# Fitting a nanobody to the helices of LuxU

A histidine stands out on the helical face of LuxU, a Vibrio phosphorelay protein and the target here. Our binder is a nanobody, numbered sequentially along its chain rather than by an antibody convention.

Target sequence: MAESYLELTKLEQLKVQVGEAMFPTLLGLFKQELNEYREQLVGGDAEQIGRICHAIKGSAPSFGAKPLTQLATEMDLLFKSGRKEELQQQVPQLLEMLSNTEQGVNKLL

Starting nanobody: QVQLVESGGGLVQAGGSLRLSCAASERTSDNYVVGWFRQAPGKEREFVAAINLVLDSTDYADSVKGRFTISRDNNKNTISLQMNSLKPEDTAVYYCAARRQIFGELDVEDFDHWGQGTQVTVSS

Backbone model:
């Protein structure tokens, strides 16, 4: 189950790229980023949700967070297409995905 | 909140140099990418240069490579943009920008905090 939220091959690529000393620091920063997104989504309007999805789409792939990346990409498209009610309806799923991804990161720390 | 203040803009002849500085609050240690953007009249804000303070890497727009250098001044905890061989097309308001995201693209929408801008005018 841990591997379903984080691709280990991508994480090994990141570790090689930045070095073993920096890798735990980057994981910790990613965890903090995920937690902040969850906090910002509570009560957020469509504009805030769209900004968060765009940010996730840009950062999550580097950490191998494929399910999170896919959901954020779909939601970013909803926002940019003006489908704000559908975007809002996906927020509970995004919050769950953020939590599950963060739990995956915790197992590696 | 992070507060960014640019300085160093001005009027210079083509071929000349300017050095821009971006000063930030102590909370810039939480902003891992710092960059410079510029906006000419009637145009959209565009990326110029960025420095990733975690990865110690730099990125430049093709139009400024070899002429501009972004650096961190460790003595003053500021981010500077050294602009050499300036051209009239470099005329713009230059903005310092920062974000907490380590990875991501370098477009306007990818930056969270912005300065007020400093004018650079390059005369023919």
């Amino acid at each position: 189950m841990a591997e379903s939220y984080l691709e280990l091959t991508k994480l090994e690529q990141l570790k090689v790229q930045v070095g073993e000393a920096m890798f735990p620091t980057l994981l910790g920063l990613f965890k903090q980023e995920l937690n902040e997104y969850r906090e910002q989504l509570v009560g957020g309007d469509a504009e805030q949700i769209g900004r968060i999805c765009h940010a996730i789409k840009g950062s999550a792939p580097s950490f191998g967070a494929k399910p999170l990346t896919q959901l954020a990409t779909e939601m970013d498209l909803l926002f940019k297409s003006g489908r704000k009610e559908e975007l809002q309806q996906q927020v509970p799923q995004l919050l769950e995905m953020l939590s599950n991804t963060e739990q995956g990161v915790n197992k590696l720390l | 909140q992070v507060q960014l203040v640019e300085s160093g803009g001005g009027l210079v002849q083509a071929g000349g140099s300017l050095r821009l500085s971006c000063a930030a609050s102590e909370r810039t240690s939480d902003n891992y990418v710092v960059g410079w953007f510029r906006q000419a009249p009637g145009k959209e804000r565009e990326f110029v240069a960025a420095i990733n303070l975690v990865l110690d890497s730099t990125d430049y727009a093709d139009s400024v490579k070899g002429r501009f250098t972004i650096s961190r001044d460790n003595n003053k905890n500021t981010i500077s943009l050294q602009m050499n061989s300036l051209k009239p097309e470099d005329t713009a308001v230059y903005y310092c920008a920062a974000r907490r995201q380590i990875f991501g693209e370098l477009d306007v929408e990818d930056f969270d905090h912005w300065g007020q801008g400093t004018q650079v005018t390059v005369s023919s």

Every structure and binding outcome below is a computer prediction, not a measurement.

The starting nanobody uses its three binding loops, CDR1, CDR2 and CDR3, to reach from that histidine, LuxU's His54, to a hydrophobic patch around LuxU's Leu14, Leu26 and Phe63. All replacements are in the nanobody. Each variant is compared with the parent sequence, the best design up to that point.

## Leucine 55 to phenylalanine

If the parent sequence acquires leucine 55 to phenylalanine, which way does binding move?

Prediction: Downward, most likely. This CDR2 position trades contact with LuxU's Leu26 for Val18. The nanobody's Gly104 gains a backbone hydrogen bond to LuxU's Gly58, but the rigid ring may fit less well than leucine.

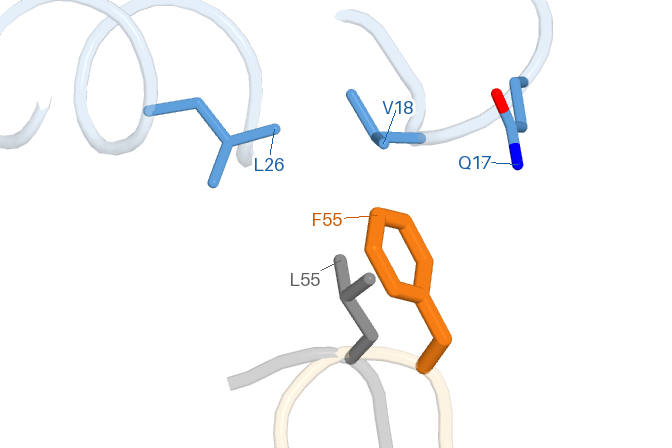
Leucine 55 (gray) to phenylalanine (orange), with the target's Gln17, Val18 and Leu26 (blue). Here and below, any dashes link polar atoms that lie close in one sampled model; the discussion ignores those that don't recur across predictions.

## Glutamine 101 to glycine, isoleucine 102 to leucine

Glutamine 101 to glycine with isoleucine 102 to leucine: keep or toss?

Prediction: Toss; modelled binding worsens sharply, and no reliable complex emerges. In the parent's CDR3, Gln101 hydrogen-bonds to LuxU's Ser59 and Ala55 backbone, while Ile102 rests against LuxU's Leu26 and Leu29. Glycine removes the bonding side chain and leucine shifts a branch; either could be responsible.

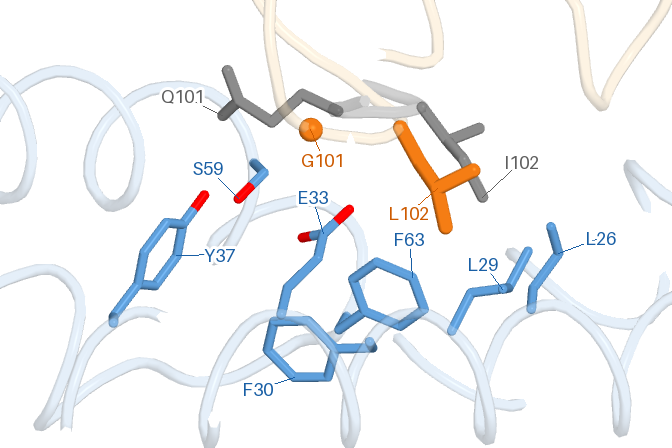
Glutamine 101 to glycine and isoleucine 102 to leucine, with the target's Leu26, Leu29 and Ser59.

## Phenylalanine 103 to histidine

Would phenylalanine 103 to histidine be a step backward?

Prediction: Yes, a long one, leaving the binder's placement uncertain. Phe103 in CDR3 nestles among LuxU's Leu14, Leu26, Ser62 and Phe63. A polar ring probably suits this largely oily pocket poorly.

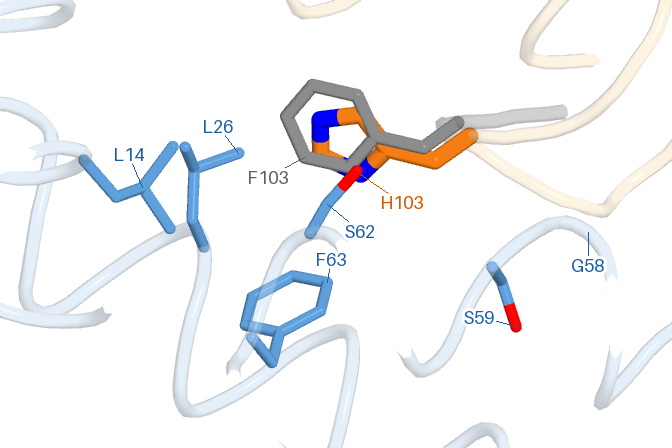
Phenylalanine 103 to histidine, with the target's Leu14, Leu26, Ser62 and Phe63.

## Glycine 104 to isoleucine

Suppose the parent takes on glycine 104 to isoleucine. Where does binding go?

Prediction: Far downward, with no dependable binding geometry. Gly104 in CDR3 only grazes LuxU's Gly58. A branched side chain may crowd that approach or prevent a bend that glycine allows.

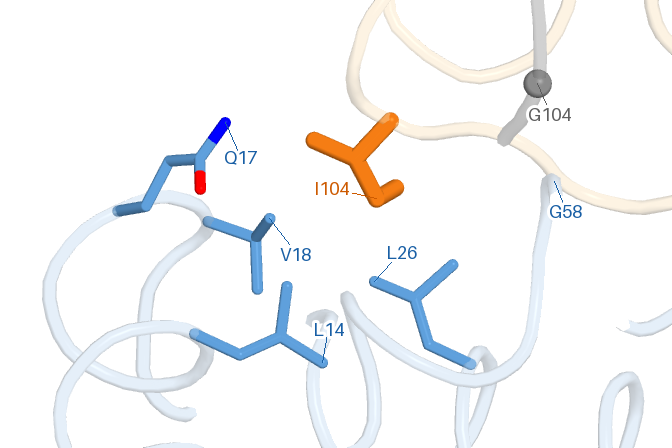
Glycine 104 to isoleucine, overlaid on the parent's pose, with the target's Leu14, Val18 and Gly58.

## Valine 54 to serine, arginine 100 to valine

Valine 54 to serine with arginine 100 to valine: keep or toss?

Prediction: Toss; expected binding falls steeply, and the model cannot settle on a complex. The parent's Val54 in CDR2 touches LuxU's Met22, and its Arg100 in CDR3 forms a salt bridge with LuxU's Glu36. A hydrophobic group and a positive charge disappear together, so their effects cannot be separated.

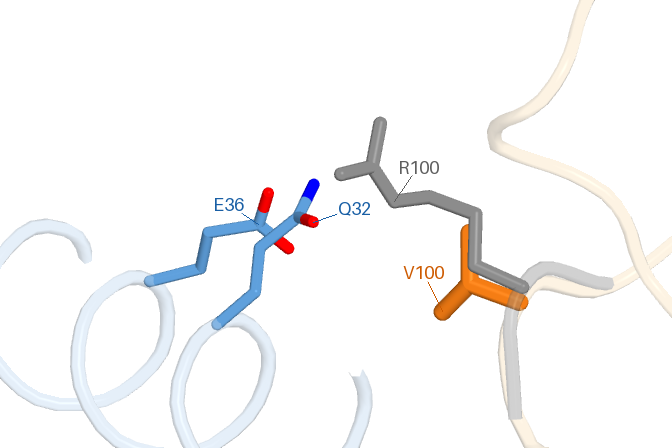
Arginine 100 to valine, overlaid on the parent's pose, with the target's Gln32 and Glu36.

## Aspartate 112 to glutamate

Would aspartate 112 to glutamate set this binder back?

Prediction: No, it is more like standing still. Neither side chain at this CDR3 position consistently reaches LuxU, and the charge is unchanged. The parent keeps Asp112.

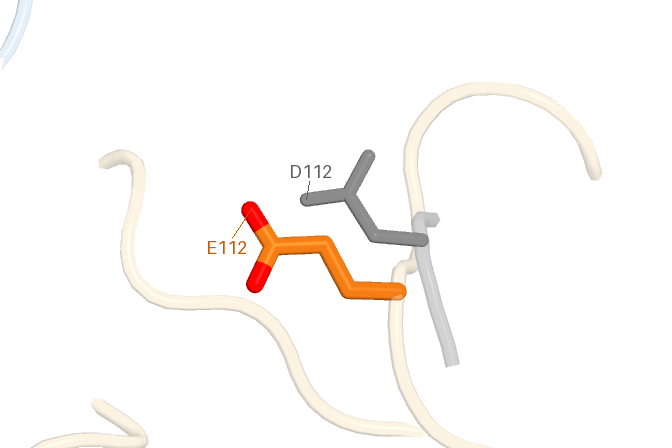
Aspartate 112 to glutamate, with no target residue near enough to draw.

## Glycine 104 to tyrosine

If the parent acquires glycine 104 to tyrosine, which way does binding move?

Prediction: Steeply downward, and the complex is again poorly defined. An aromatic ring fares like isoleucine, suggesting that the loop needs glycine's smallness or flexibility beside LuxU's Gly58.

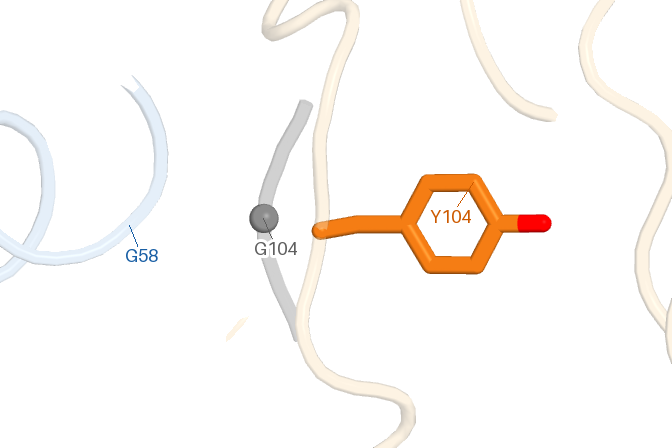
Glycine 104 to tyrosine, with the target's Gly58.

## Leucine 55 to phenylalanine, phenylalanine 103 to asparagine

Leucine 55 to phenylalanine with phenylalanine 103 to asparagine: keep or toss?

Prediction: Toss; computed binding is much worse, with no trustworthy placement. Phe55 alone costs less than this pair. Asparagine probably adds to the loss by bringing a small polar amide to LuxU's Leu14, Leu26 and Phe63.

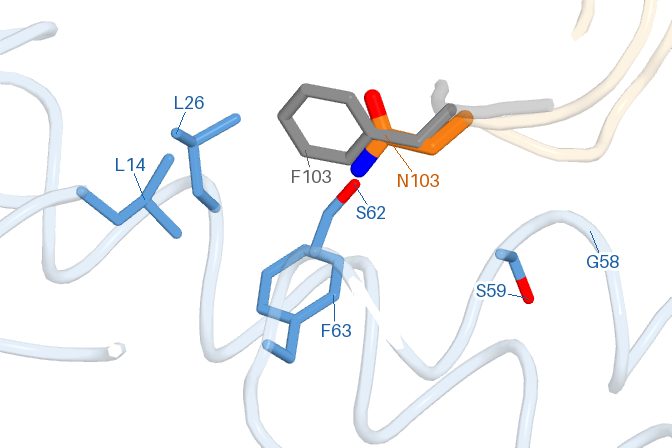
Phenylalanine 103 to asparagine, with the target's Leu14, Leu26, Ser62 and Phe63.

## Leucine 55 to lysine, arginine 100 to histidine

Would leucine 55 to lysine with arginine 100 to histidine be a step backward?

Prediction: Yes, a large one, and the docking becomes unreliable. Lysine puts a charge where leucine meets LuxU's Leu26. Histidine, shorter than arginine and mostly neutral, is unlikely to sustain the salt bridge to LuxU's Glu36. Either may contribute.

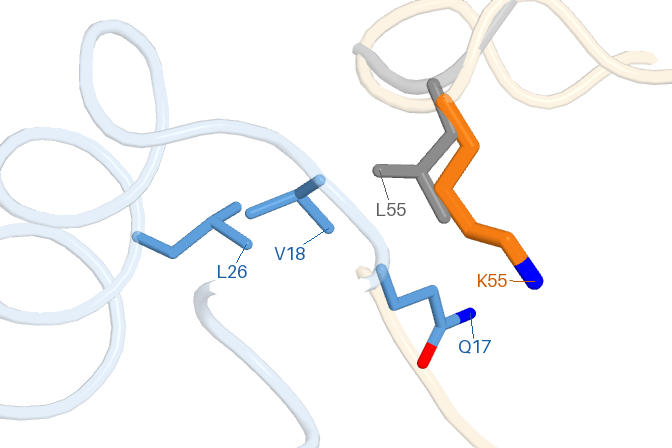
Leucine 55 to lysine, overlaid on the parent's pose, with the target's Gln17, Val18 and Leu26.

## Phenylalanine 103 to leucine, aspartate 110 to tyrosine

Imagine the parent gains phenylalanine 103 to leucine and aspartate 110 to tyrosine. Where does binding go?

Prediction: Upward, most likely. Leu103 gives up LuxU's Leu26 but still meets Leu14, Ser62 and Phe63. In CDR3, Asp110's hydrogen bond to LuxU's His54 gives way to a tyrosine lying against that histidine and Gly58.

The nanobody's Leu55 also reaches LuxU's Val18 and Met22, and its Ile102 reaches LuxU's Phe63. A closer overall fit may explain the gain, though neither replacement can claim it alone. Both enter the parent sequence.

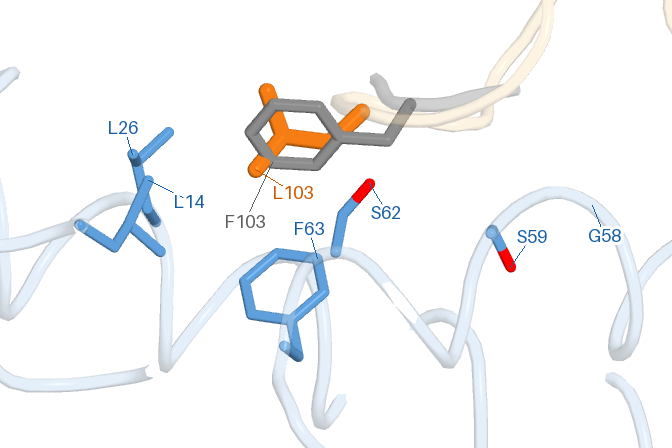
Phenylalanine 103 to leucine, with the target's Leu14, Leu26, Ser62 and Phe63.

## Isoleucine 102 to valine

Isoleucine 102 to valine: keep or toss?

Prediction: Keep; modelled binding improves. Valine, one carbon smaller, still touches LuxU's Leu26, Leu29 and Phe63, while the nanobody's Gln101 loses its hydrogen bond to LuxU's Ala55 backbone. These contacts do not explain the gain. Val102 joins the parent sequence.

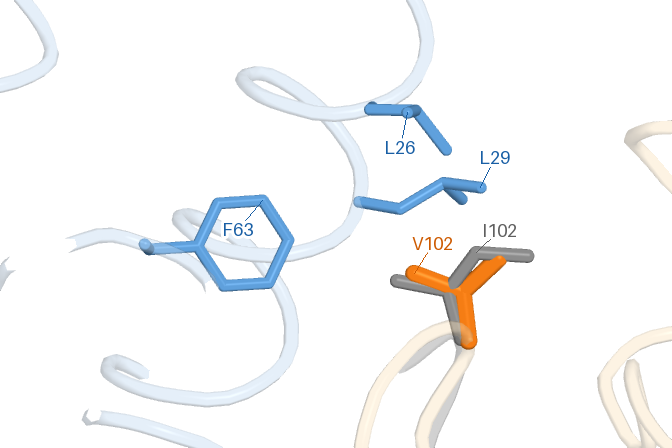
Isoleucine 102 to valine, with the target's Leu26, Leu29 and Phe63.

## Arginine 100 to lysine, leucine 103 to isoleucine

Would arginine 100 to lysine with leucine 103 to isoleucine be a step backward?

Prediction: Yes, binding is expected to worsen greatly. Lysine keeps the charge but loses the salt bridge to LuxU's Glu36. Ile103 retains LuxU's Phe63 but exchanges Leu14 and Ser62 for Leu26. Hydrogen bonds gained from the nanobody's Gln101 to LuxU's Ala55 and Ser59 apparently cannot compensate.

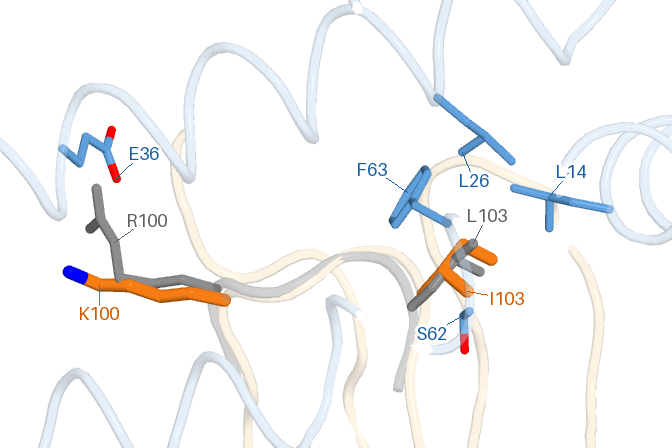
Arginine 100 to lysine and leucine 103 to isoleucine, with the target's Leu14, Glu36 and Phe63.

## Tyrosine 32 to histidine, leucine 103 to phenylalanine

If the parent acquires tyrosine 32 to histidine and leucine 103 to phenylalanine, which way does binding move?

Prediction: Far downward, most likely. In CDR1, His32 touches LuxU's Leu29 as tyrosine does. Phe103 keeps LuxU's Ser62 and Phe63 but leaves Leu14 for Leu26 and Ser59. The nanobody's Leu55 loses LuxU's Val18 and Met22, and its Val102 loses LuxU's Leu29. The hydrophobic fit seems to loosen, through either replacement or both.

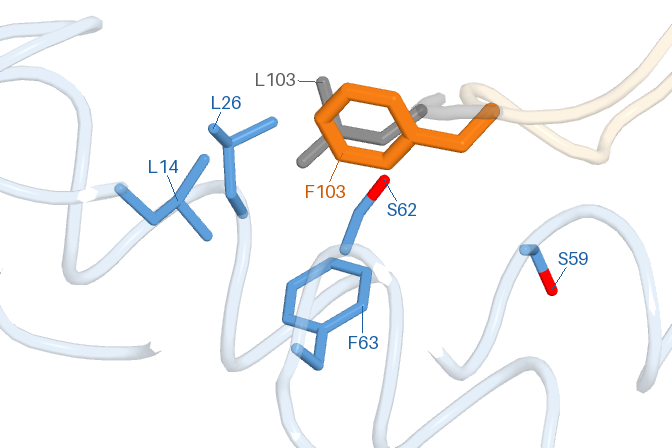
Leucine 103 to phenylalanine, with the target's Leu14, Leu26, Ser59 and Phe63.

## Glycine 104 to glutamine

Glycine 104 to glutamine: keep or toss?

Prediction: Toss; expected binding drops sharply. Glycine skims LuxU's Gly58, Ser59 and Ser62, whereas glutamine presses against Gly58. The nanobody's Gln101 and Val102 lose contact with LuxU's Glu33 and Leu29, respectively. Even a flexible polar side chain seems to displace the loop.

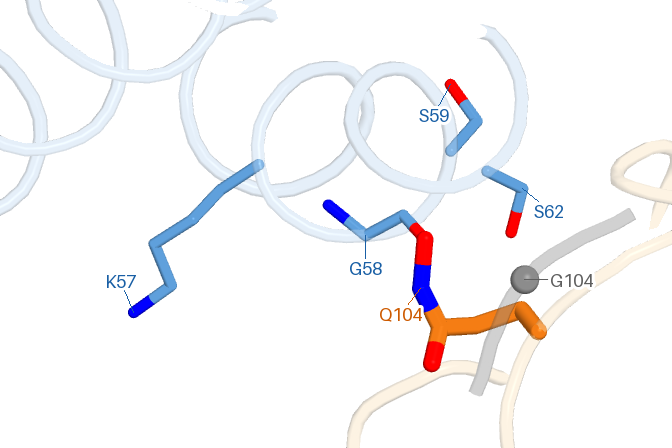
Glycine 104 to glutamine, with the target's Gly58, Ser59 and Ser62.

## Leucine 103 to isoleucine

Would leucine 103 to isoleucine, by itself, set this binder back?

Prediction: Yes, a long way. Isoleucine keeps LuxU's Ser62 and Phe63 but swaps Leu14 for Leu26. It matches leucine in size but branches nearer the backbone, so shape probably matters here. This replacement could also account for the earlier loss with Lys100, leaving lysine's own effect unknown.

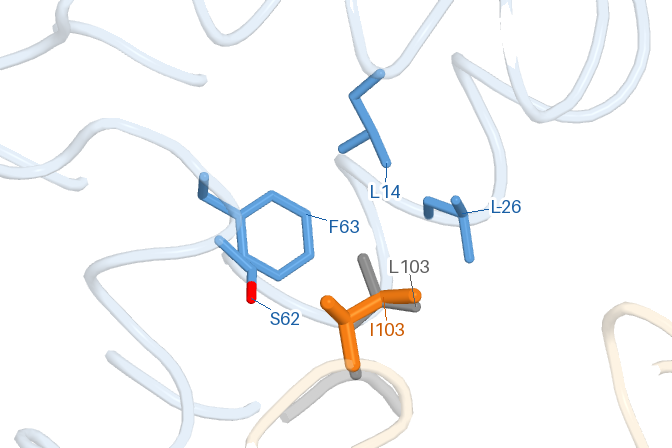
Leucine 103 to isoleucine, with the target's Leu14, Leu26, Ser62 and Phe63.

## Glutamate 105 to proline

Suppose the parent takes on glutamate 105 to proline. Where does binding go?

Prediction: Upward, most likely. Glu105 in CDR3 makes a backbone hydrogen bond with LuxU's Gly58; proline instead lays its ring against that residue. Glycine leaves a helix surface open to close packing, and proline may also steady the loop. Pro105 enters the parent sequence.

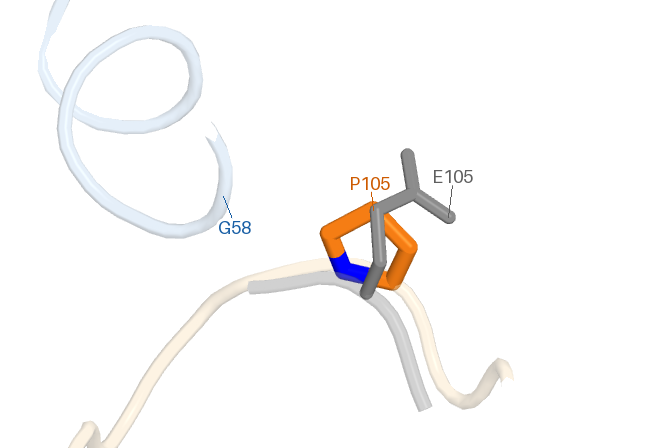
Glutamate 105 to proline, with the target's Gly58.

## Glutamine 101 to arginine, valine 102 to isoleucine

Glutamine 101 to arginine with valine 102 to isoleucine: keep or toss?

Prediction: Toss; computed binding is far worse. In this parent, Gln101 touches LuxU's Glu33 and Ser59 and hydrogen-bonds to Tyr37. Arginine loses that bond while adding contact with LuxU's Ala55. Beyond valine's contacts with LuxU's Leu26 and Leu29, Ile102 adds Phe63 and a backbone hydrogen bond to Glu33.

Extra contacts need not mean a better fit. The lost bond may matter, but so may undoing the earlier valine replacement.

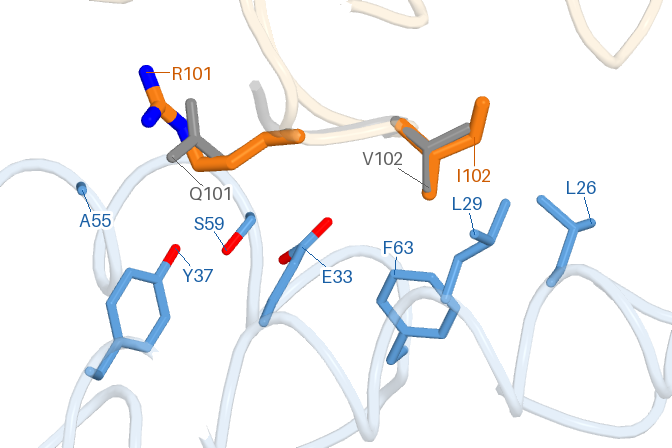
Glutamine 101 to arginine and valine 102 to isoleucine, with the target's Glu33, Tyr37 and Phe63.

## Leucine 103 to tyrosine

Would leucine 103 to tyrosine be a step backward?

Prediction: Yes, modelled binding worsens. Tyrosine retains leucine's partners, adds LuxU's Val18 and Leu26, and hydrogen-bonds to LuxU's Gln17. The contacts alone do not explain the loss; accommodating the larger ring may carry a cost.

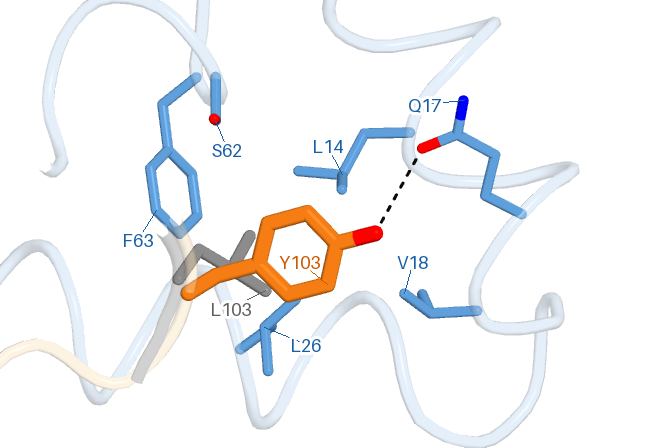
Leucine 103 to tyrosine, with the target's Leu14, Gln17, Val18 and Leu26.

## Valine 54 to leucine, leucine 55 to lysine

If the parent acquires valine 54 to leucine and leucine 55 to lysine, which way does binding move?

Prediction: Steeply downward. Position 54 shifts from LuxU's Leu29 to Met22. Lys55 keeps LuxU's Val18 but loses Met22 and Leu26, while the nanobody's Gln101 gains a hydrogen bond to LuxU's Glu33. Weaker hydrophobic packing by CDR2 is a plausible cause, though neither replacement is tested alone.

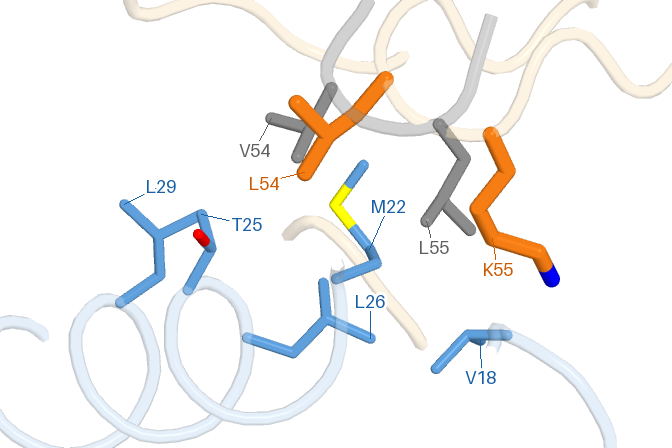
Valine 54 to leucine and leucine 55 to lysine, with the target's Val18, Met22, Leu26 and Leu29.

## The resulting nanobody

The best design carries isoleucine 102 to valine, phenylalanine 103 to leucine, glutamate 105 to proline and aspartate 110 to tyrosine. It is predicted to bind far better than the starting nanobody, with a confidently modelled interface.

Final sequence: QVQLVESGGGLVQAGGSLRLSCAASERTSDNYVVGWFRQAPGKEREFVAAINLVLDSTDYADSVKGRFTISRDNNKNTISLQMNSLKPEDTAVYYCAARRQVLGPLDVEYFDHWGQGTQVTVSS

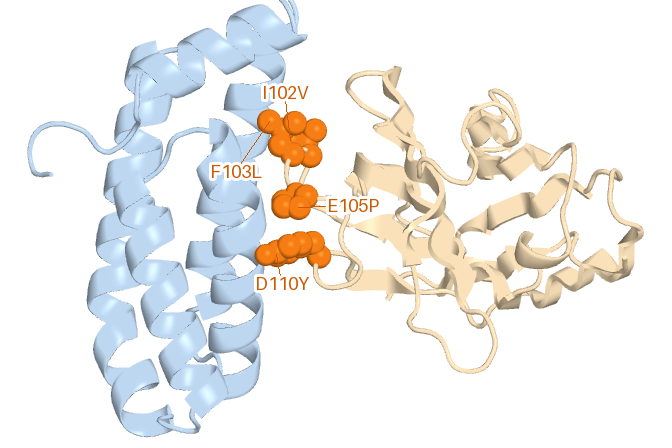
The final complex, with the target in pale blue, the nanobody in pale orange and the replaced side chains as orange spheres.

## What LuxU asks of a binder

The predictions favor compact hydrophobic side chains over LuxU's oily patch. The binder's Leu103 fits against the target's Leu14, Ser62 and Phe63, and its Val102 against the target's Leu26 and Leu29. The binder's Leu55 covers the target's Val18, Met22 and Leu26, while its Tyr32 and Val54 meet the target's Leu29.

Beside the target's Gly58, they favor glycine at binder position 104, followed by proline. The binder's Tyr110 and Glu109 lie against the target's His54. The best design also retains Arg100, paired with the target's Glu36, and Gln101, bonded to the target's Tyr37, although neither is ever replaced alone.

The predictions argue against any added side chain at binder position 104, against histidine, isoleucine or tyrosine at 103, and against phenylalanine at 55. Asparagine at 103 and lysine at 55 also look unfavorable, on the weaker evidence of paired replacements.